# Side-chain replacements in a nanobody against a bacterial four-helix bundle

The binder covers a helical face of its target, a four-helix bundle protein from bacteria. On this surface, leucine and phenylalanine side chains lie among charged and polar ones, chiefly glutamate, lysine and glutamine. The binder is a nanobody (VHH), a single antibody domain whose framework carries three variable loops, CDR1, CDR2 and CDR3.

Target sequence: MSEIKSYKDLLIWQKGIDIALLSYKLIKDFPKEELYALSSQIKRCSISIASNIAEGYGRHSTQSYIQFIKIARGSLCELETQLLIAQKLGFIKEEEIFFELLNQITEESKMINSFINKLELSKS

Starting nanobody: EVQLVESGGRLVRTGGSLRLSCAASGRTISDSNVGWFRQAPGKEREVVAAILWTGSFPWHADFVKGRFTISRDNAKNTVYLQMNSLKPEDTAVYYCKAPDSSGGRRVVKYWGQGTQVTVSS

All structures and effects described here are computed predictions, and none has been checked by experiment. Residues are numbered sequentially along each chain, without an antibody numbering scheme.

In the starting design, CDR1 makes polar contacts: D31 pairs with target K110, and N33 hydrogen-bonds to target N103, T106 and the backbone of L102. In CDR2, A50 rests on target F99, F57 on L84 and K88, and W59 on Q87, F98, F99 and L102. From the framework, F37 lies against target E96 and F99, and V47 against E95 and E96. CDR3 sets P99 against target N103 and forms a hydrogen bond from R105 to target Q14.

Each candidate is built on the template, meaning the best design so far, and is compared with it. All replacements are in the binder.

## 1. T54D

T54D, in CDR2, is predicted to be helpful. Neither the threonine nor the aspartate keeps a steady contact with the target, so direct interactions do not explain the gain. An effect on loop shape or overall charge is possible. D54 becomes part of the template.

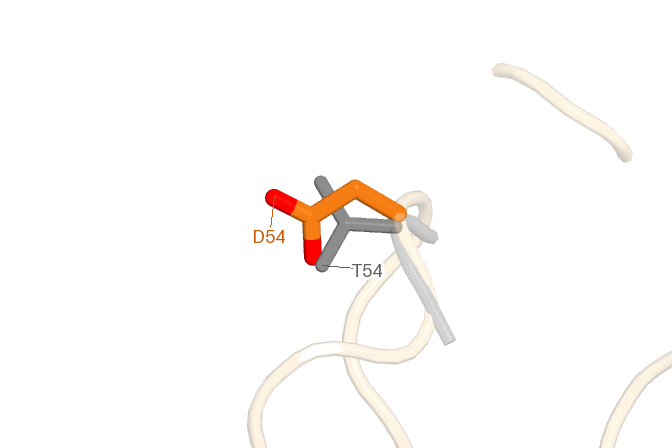
T54D is shown with the old side chain in gray and the new one in orange, with no target residue (blue in these close-ups) near enough to draw. These views use one predicted model apiece and draw its polar contacts as dashes; some don't hold up in repeat predictions, and the text doesn't count them.

## 2. P99Y

In CDR3, P99Y is predicted to be strongly deleterious. The proline lies against target N103, whereas the tyrosine variant cannot be placed on the target with confidence. Proline is compact and restricts the backbone, so a large aromatic residue may both crowd this spot and loosen the loop. The template keeps P99.

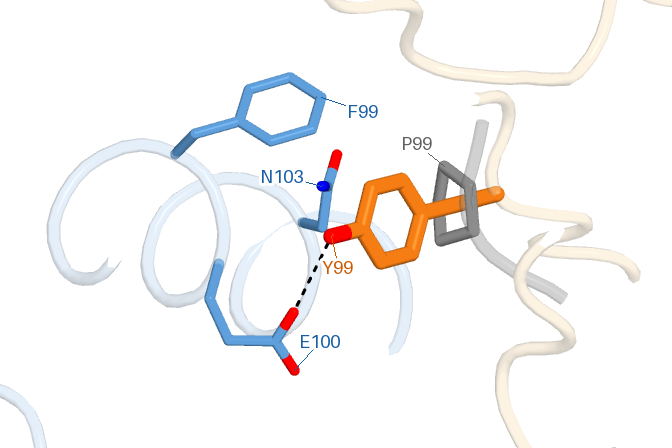
Binder replacement P99Y appears beside target F99, E100 and N103.

## 3. V34A

Trimming a CDR1 side chain with V34A is predicted to be beneficial. Valine and alanine both only graze target F99, and no new contact at this position accounts for the difference. The smaller residue may let the surrounding binder structure, including its neighbor N33, settle more comfortably. The template now carries T54D+V34A.

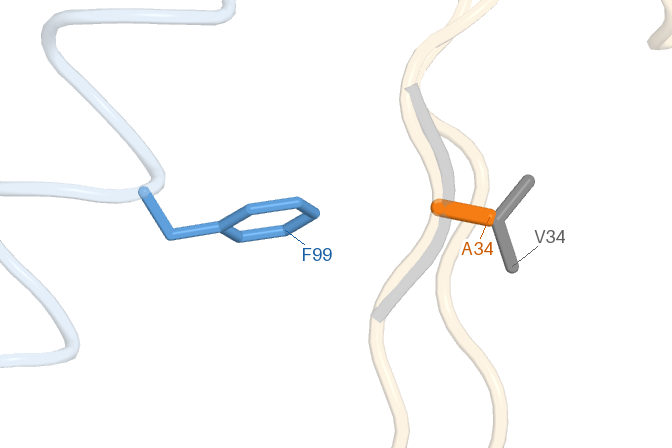
V34A is drawn with target F99.

## 4. F57Y

The CDR2 replacement F57Y is predicted to be very harmful. Phenylalanine packs against target L84 and K88, and adding a single hydroxyl leaves the complex without a reliable arrangement. Leucine and the hydrocarbon stem of lysine offer a nonpolar surface, where the hydroxyl may lack room or a hydrogen-bond partner. F57 stays.

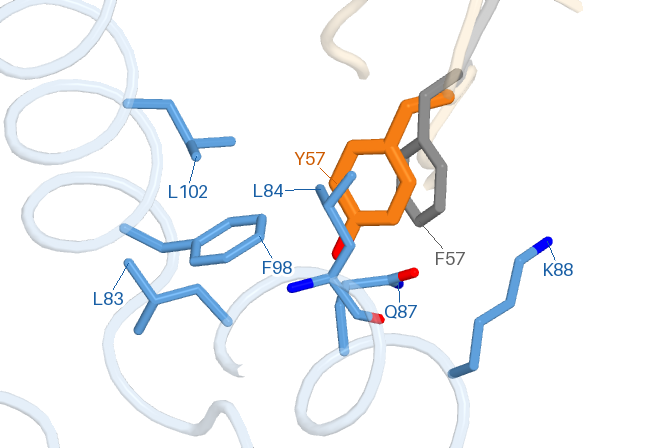
F57Y, laid onto the template's pose, is shown among target L83, L84, Q87, K88, F98 and L102.

## 5. R105D

Reversing a CDR3 charge with R105D is predicted to be harmful. In the current template the arginine leans on target L11, while the aspartate makes no lasting contact. Its short side chain probably cannot span the gap, and a negative charge may be unwelcome near the helix that bears target D18. The candidate is set aside.

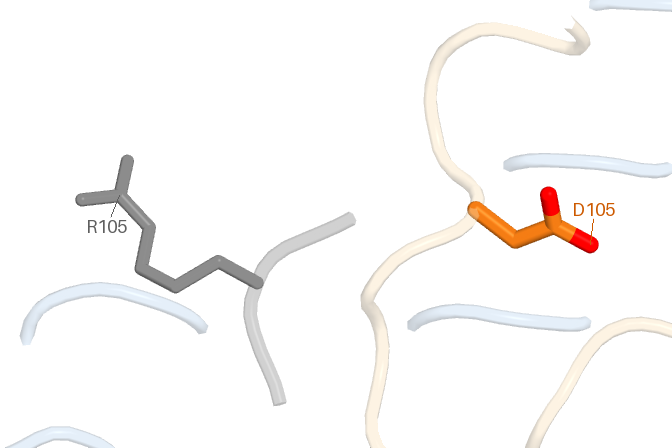
R105D is shown with the old binder laid onto the new pose and no target residue within drawing distance.

## 6. R105I

At the same position, R105I is predicted to be severely deleterious. The arginine's contact with target L11 gives way to an uncertain placement of the whole binder. Isoleucine might seem a natural partner for leucine, but it is shorter than arginine, uncharged and branched next to the backbone, and any of these could upset the loop. The template is unchanged.

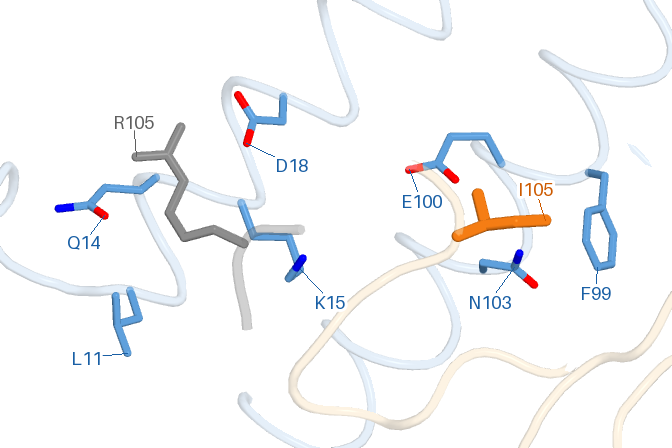
R105I is overlaid on the template's pose, with target residues including L11, Q14, K15 and D18.

## 7. R105W

The aromatic replacement R105W is predicted to be highly harmful. Where arginine rests against target L11, tryptophan yields no trustworthy model of the complex. Size alone appears not to stand in for arginine, perhaps because a rigid double ring cannot follow the path of a slender, flexible chain. R105 is retained.

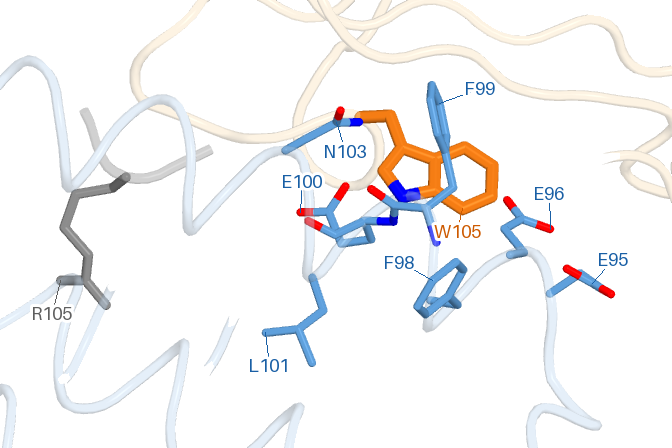
R105W, placed in the template's pose, appears with target residues including E95, E96, F99, E100 and N103.

## 8. R105L

R105L is predicted to be strongly deleterious. Leucine could in principle take over the packing against target L11, yet the binder no longer finds a well-defined position. Leucine lacks the branch next to the backbone that isoleucine has, so that feature cannot explain both results. Loss of the long, positively charged side chain is the likelier common cause, and the arginine remains.

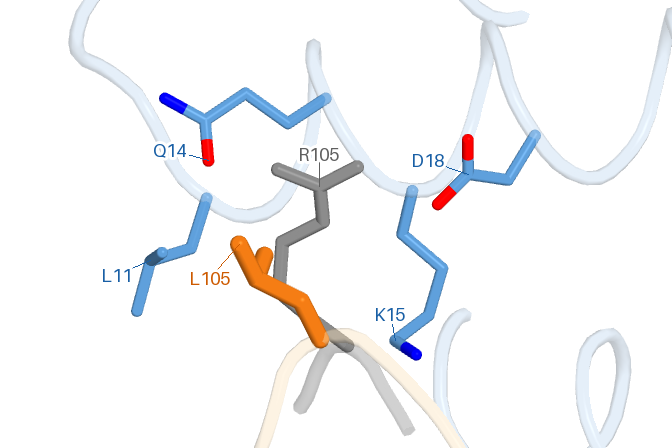
R105L is seen with target L11, Q14, K15 and D18.

## 9. R105K

Exchanging one basic residue for another, R105K is predicted to be neutral. Lysine only brushes target L11, where arginine packs more fully, yet the candidate ranks about level with the template. This suggests that a flexible, positively charged side chain matters more here than the L11 contact itself. With no clear gain, the template keeps arginine.

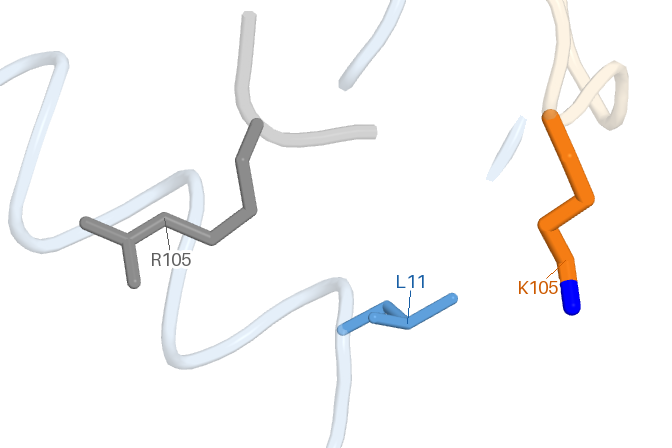
R105K is shown near target L11, with the old binder laid onto the new pose.

## 10. F57D

Back in CDR2, F57D is predicted to be very harmful. The ring that covers target L84 and K88 is gone, and the binder's placement becomes doubtful. Aspartate might be expected to pair with K88, but nothing supports such a salt bridge. The lysine seems to serve here as a packing surface more than as a charge. The replacement is dropped.

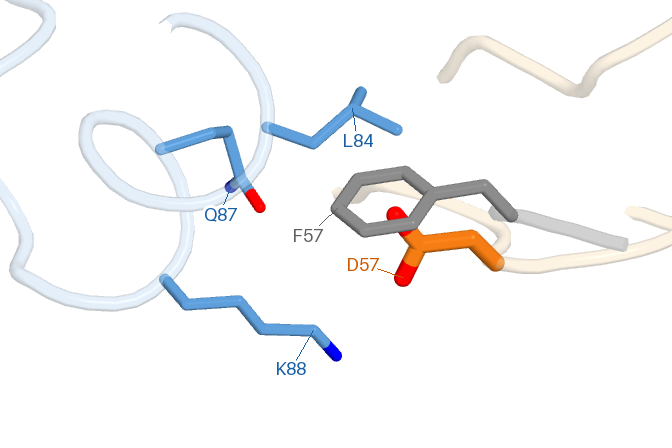
F57D is superposed on the template's pose beside target L84, Q87 and K88.

## 11. F57L

The nonpolar replacement F57L is predicted to be severely deleterious. In place of the phenylalanine's fit against target L84 and K88, there is no dependable pose to inspect. Hydrophobicity alone therefore seems insufficient. Taken with the tyrosine and aspartate results, this points to a need for a flat, wholly nonpolar ring, and F57 stays in the template.

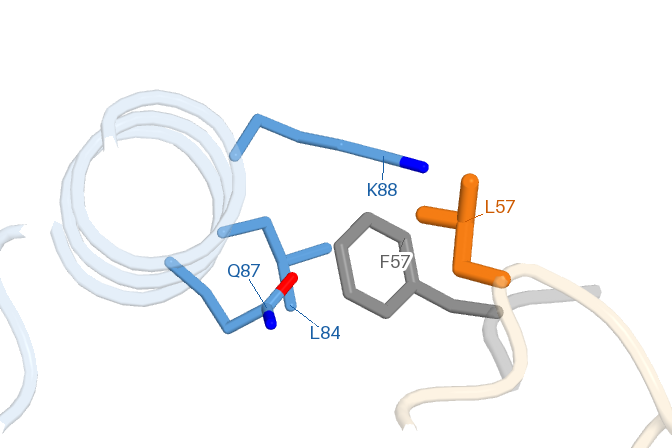
Target L84, Q87 and K88 are drawn with F57L, which is laid onto the template's pose.

## 12. G35W

G35W, at the end of CDR1, is predicted to be highly harmful. Glycine makes only glancing contact with target F99, and with tryptophan the two proteins have no convincing arrangement. Binder F37, A50 and W59 already gather around F99, so the absence of a side chain at position 35 may be what leaves room for that target ring. The glycine is kept.

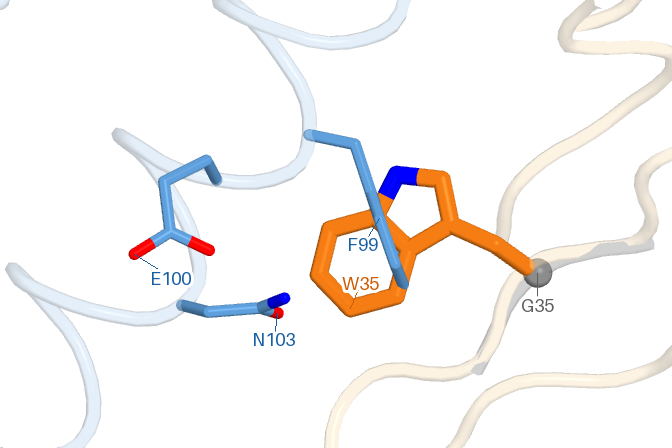
G35W, set into the template's pose, is shown with target F99, E100 and N103.

## 13. D31P

Elsewhere in CDR1, D31P is predicted to be deleterious. Aspartate holds target K110 through both a backbone hydrogen bond and a salt bridge. Proline preserves the backbone bond but has no charge to offer. The lost ion pair is the simplest explanation, although a stiffer loop could contribute. D31 remains.

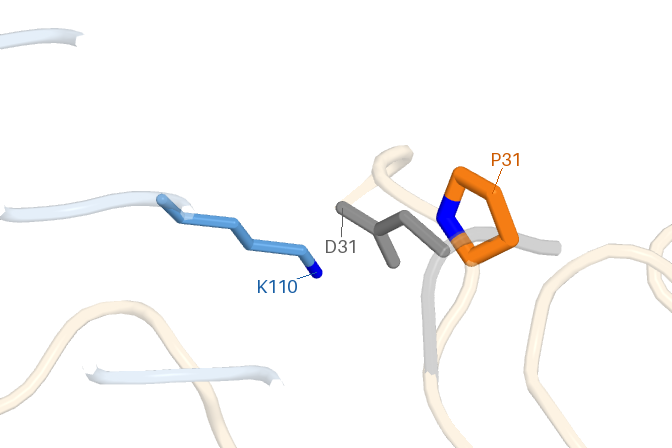
D31P is drawn next to target K110.

## 14. A34L

Enlarging the CDR1 alanine with A34L is predicted to be very harmful. Leucine skims target F99 just as alanine does, so the contacts leave this large drop unexplained. The trend follows size, however: alanine outranks valine, and leucine falls far below alanine. Space around this position, possibly within the nanobody itself, appears limited. The template retains A34.

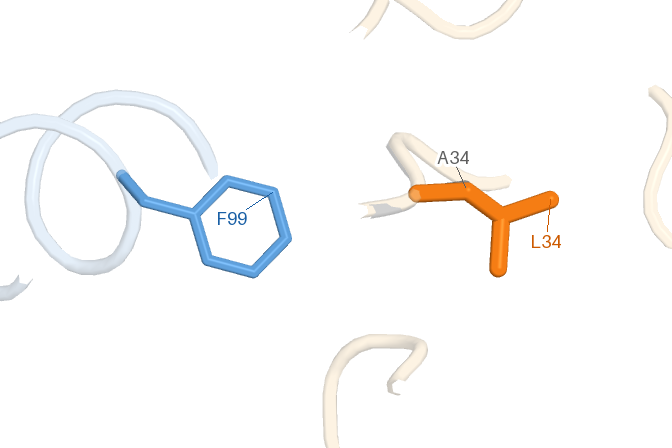
A34L appears alongside target F99.

## 15. K109Y

In CDR3, K109Y is predicted to be beneficial. The lysine has no stable partner on the target, whereas tyrosine packs against target E100 and N103 and hydrogen-bonds to both. A ring tipped with a hydroxyl suits this polar stretch of helix, since it offers a broad surface together with a hydrogen-bonding group.

Contacts also appear elsewhere in the loop. Binder K97 forms a salt bridge with target E96, and binder S101 hydrogen-bonds to target E107 and K110. The tyrosine may thus help to seat CDR3 as a whole. Y109 joins the template.

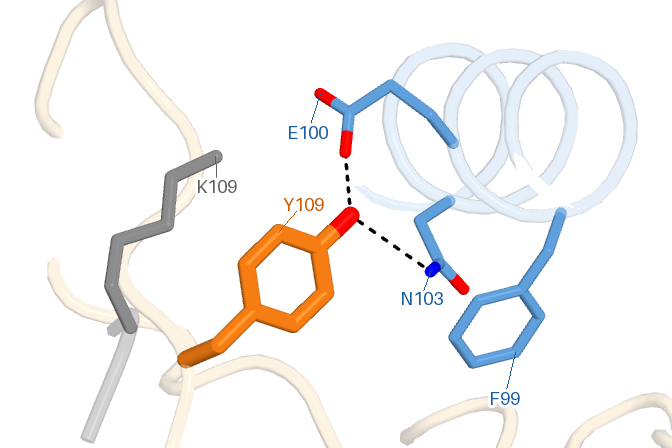
K109Y is shown with target F99, E100 and N103, the old binder being laid onto the new pose.

## 16. W59Y

The CDR2 replacement W59Y is predicted to be harmful. Tryptophan spans target Q87, F98, F99 and L102, while tyrosine keeps only Q87 and F98. The smaller ring apparently cannot cover the whole hydrophobic patch, and the lost packing against F99 and L102 is the likely cost. W59 is kept.

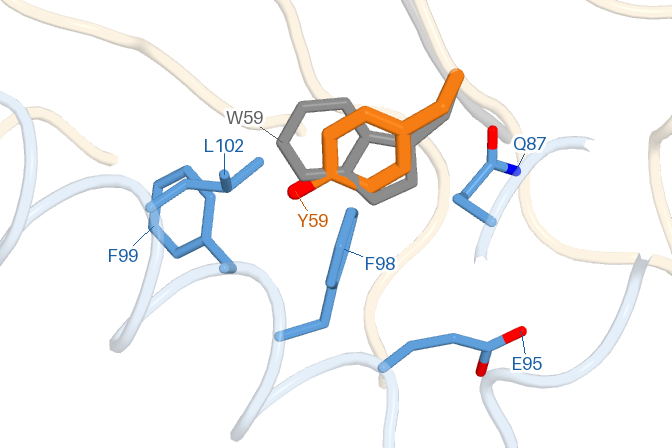
W59Y is drawn among target Q87, E95, F98, F99 and L102.

## The best design

The best design of the series is T54D+V34A+K109Y, and together these replacements are predicted to be strongly beneficial relative to the start.

Final nanobody: EVQLVESGGRLVRTGGSLRLSCAASGRTISDSNAGWFRQAPGKEREVVAAILWDGSFPWHADFVKGRFTISRDNAKNTVYLQMNSLKPEDTAVYYCKAPDSSGGRRVVYYWGQGTQVTVSS

Its interface is modelled with confidence and retains the starting contacts of CDR1, CDR2 and the framework. CDR3 is more widely engaged. Alongside the polar contacts of K97, S101 and Y109, binder K97 also lies against target F99, and binder V107 against target Q104. Binder R105 now packs against target Q14, with a backbone hydrogen bond to K15 and a salt bridge to D18, which fits the apparent preference for a positive charge at that position.

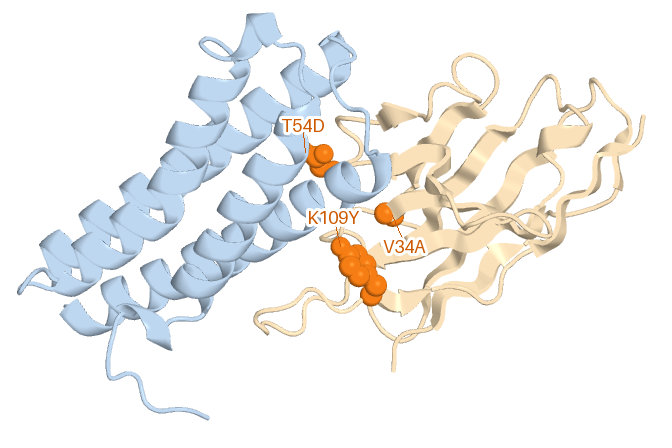
The whole final complex shows the target in pale blue, the binder in pale orange and the side chains that differ from the start as orange spheres.

## What this target wants from a binder

The predictions favor closely fitted aromatic residues over the target's nonpolar surface. At binder position 59 this means tryptophan, which reaches across target F98, F99 and L102. At 57 it means phenylalanine against target L84 and K88, where even tyrosine or leucine is predicted to be very harmful. Binder F37, V47 and A50 add packing and N33 adds hydrogen bonds, although no candidate tests them.

Around this patch, the predictions favor matched charges and hydrogen bonds: aspartate at binder 31 for target K110, tyrosine at 109 for target E100 and N103, and arginine or lysine at 105, facing the helix that carries target L11 and D18. Acidic or hydrophobic residues at 105 are best avoided. Aspartate is also preferred to threonine at binder 54, without a direct contact to explain it.

Added bulk near target F99 and N103 is disfavored at binder positions 34, 35 and 99, where the compact alanine, glycine and proline, respectively, fare best.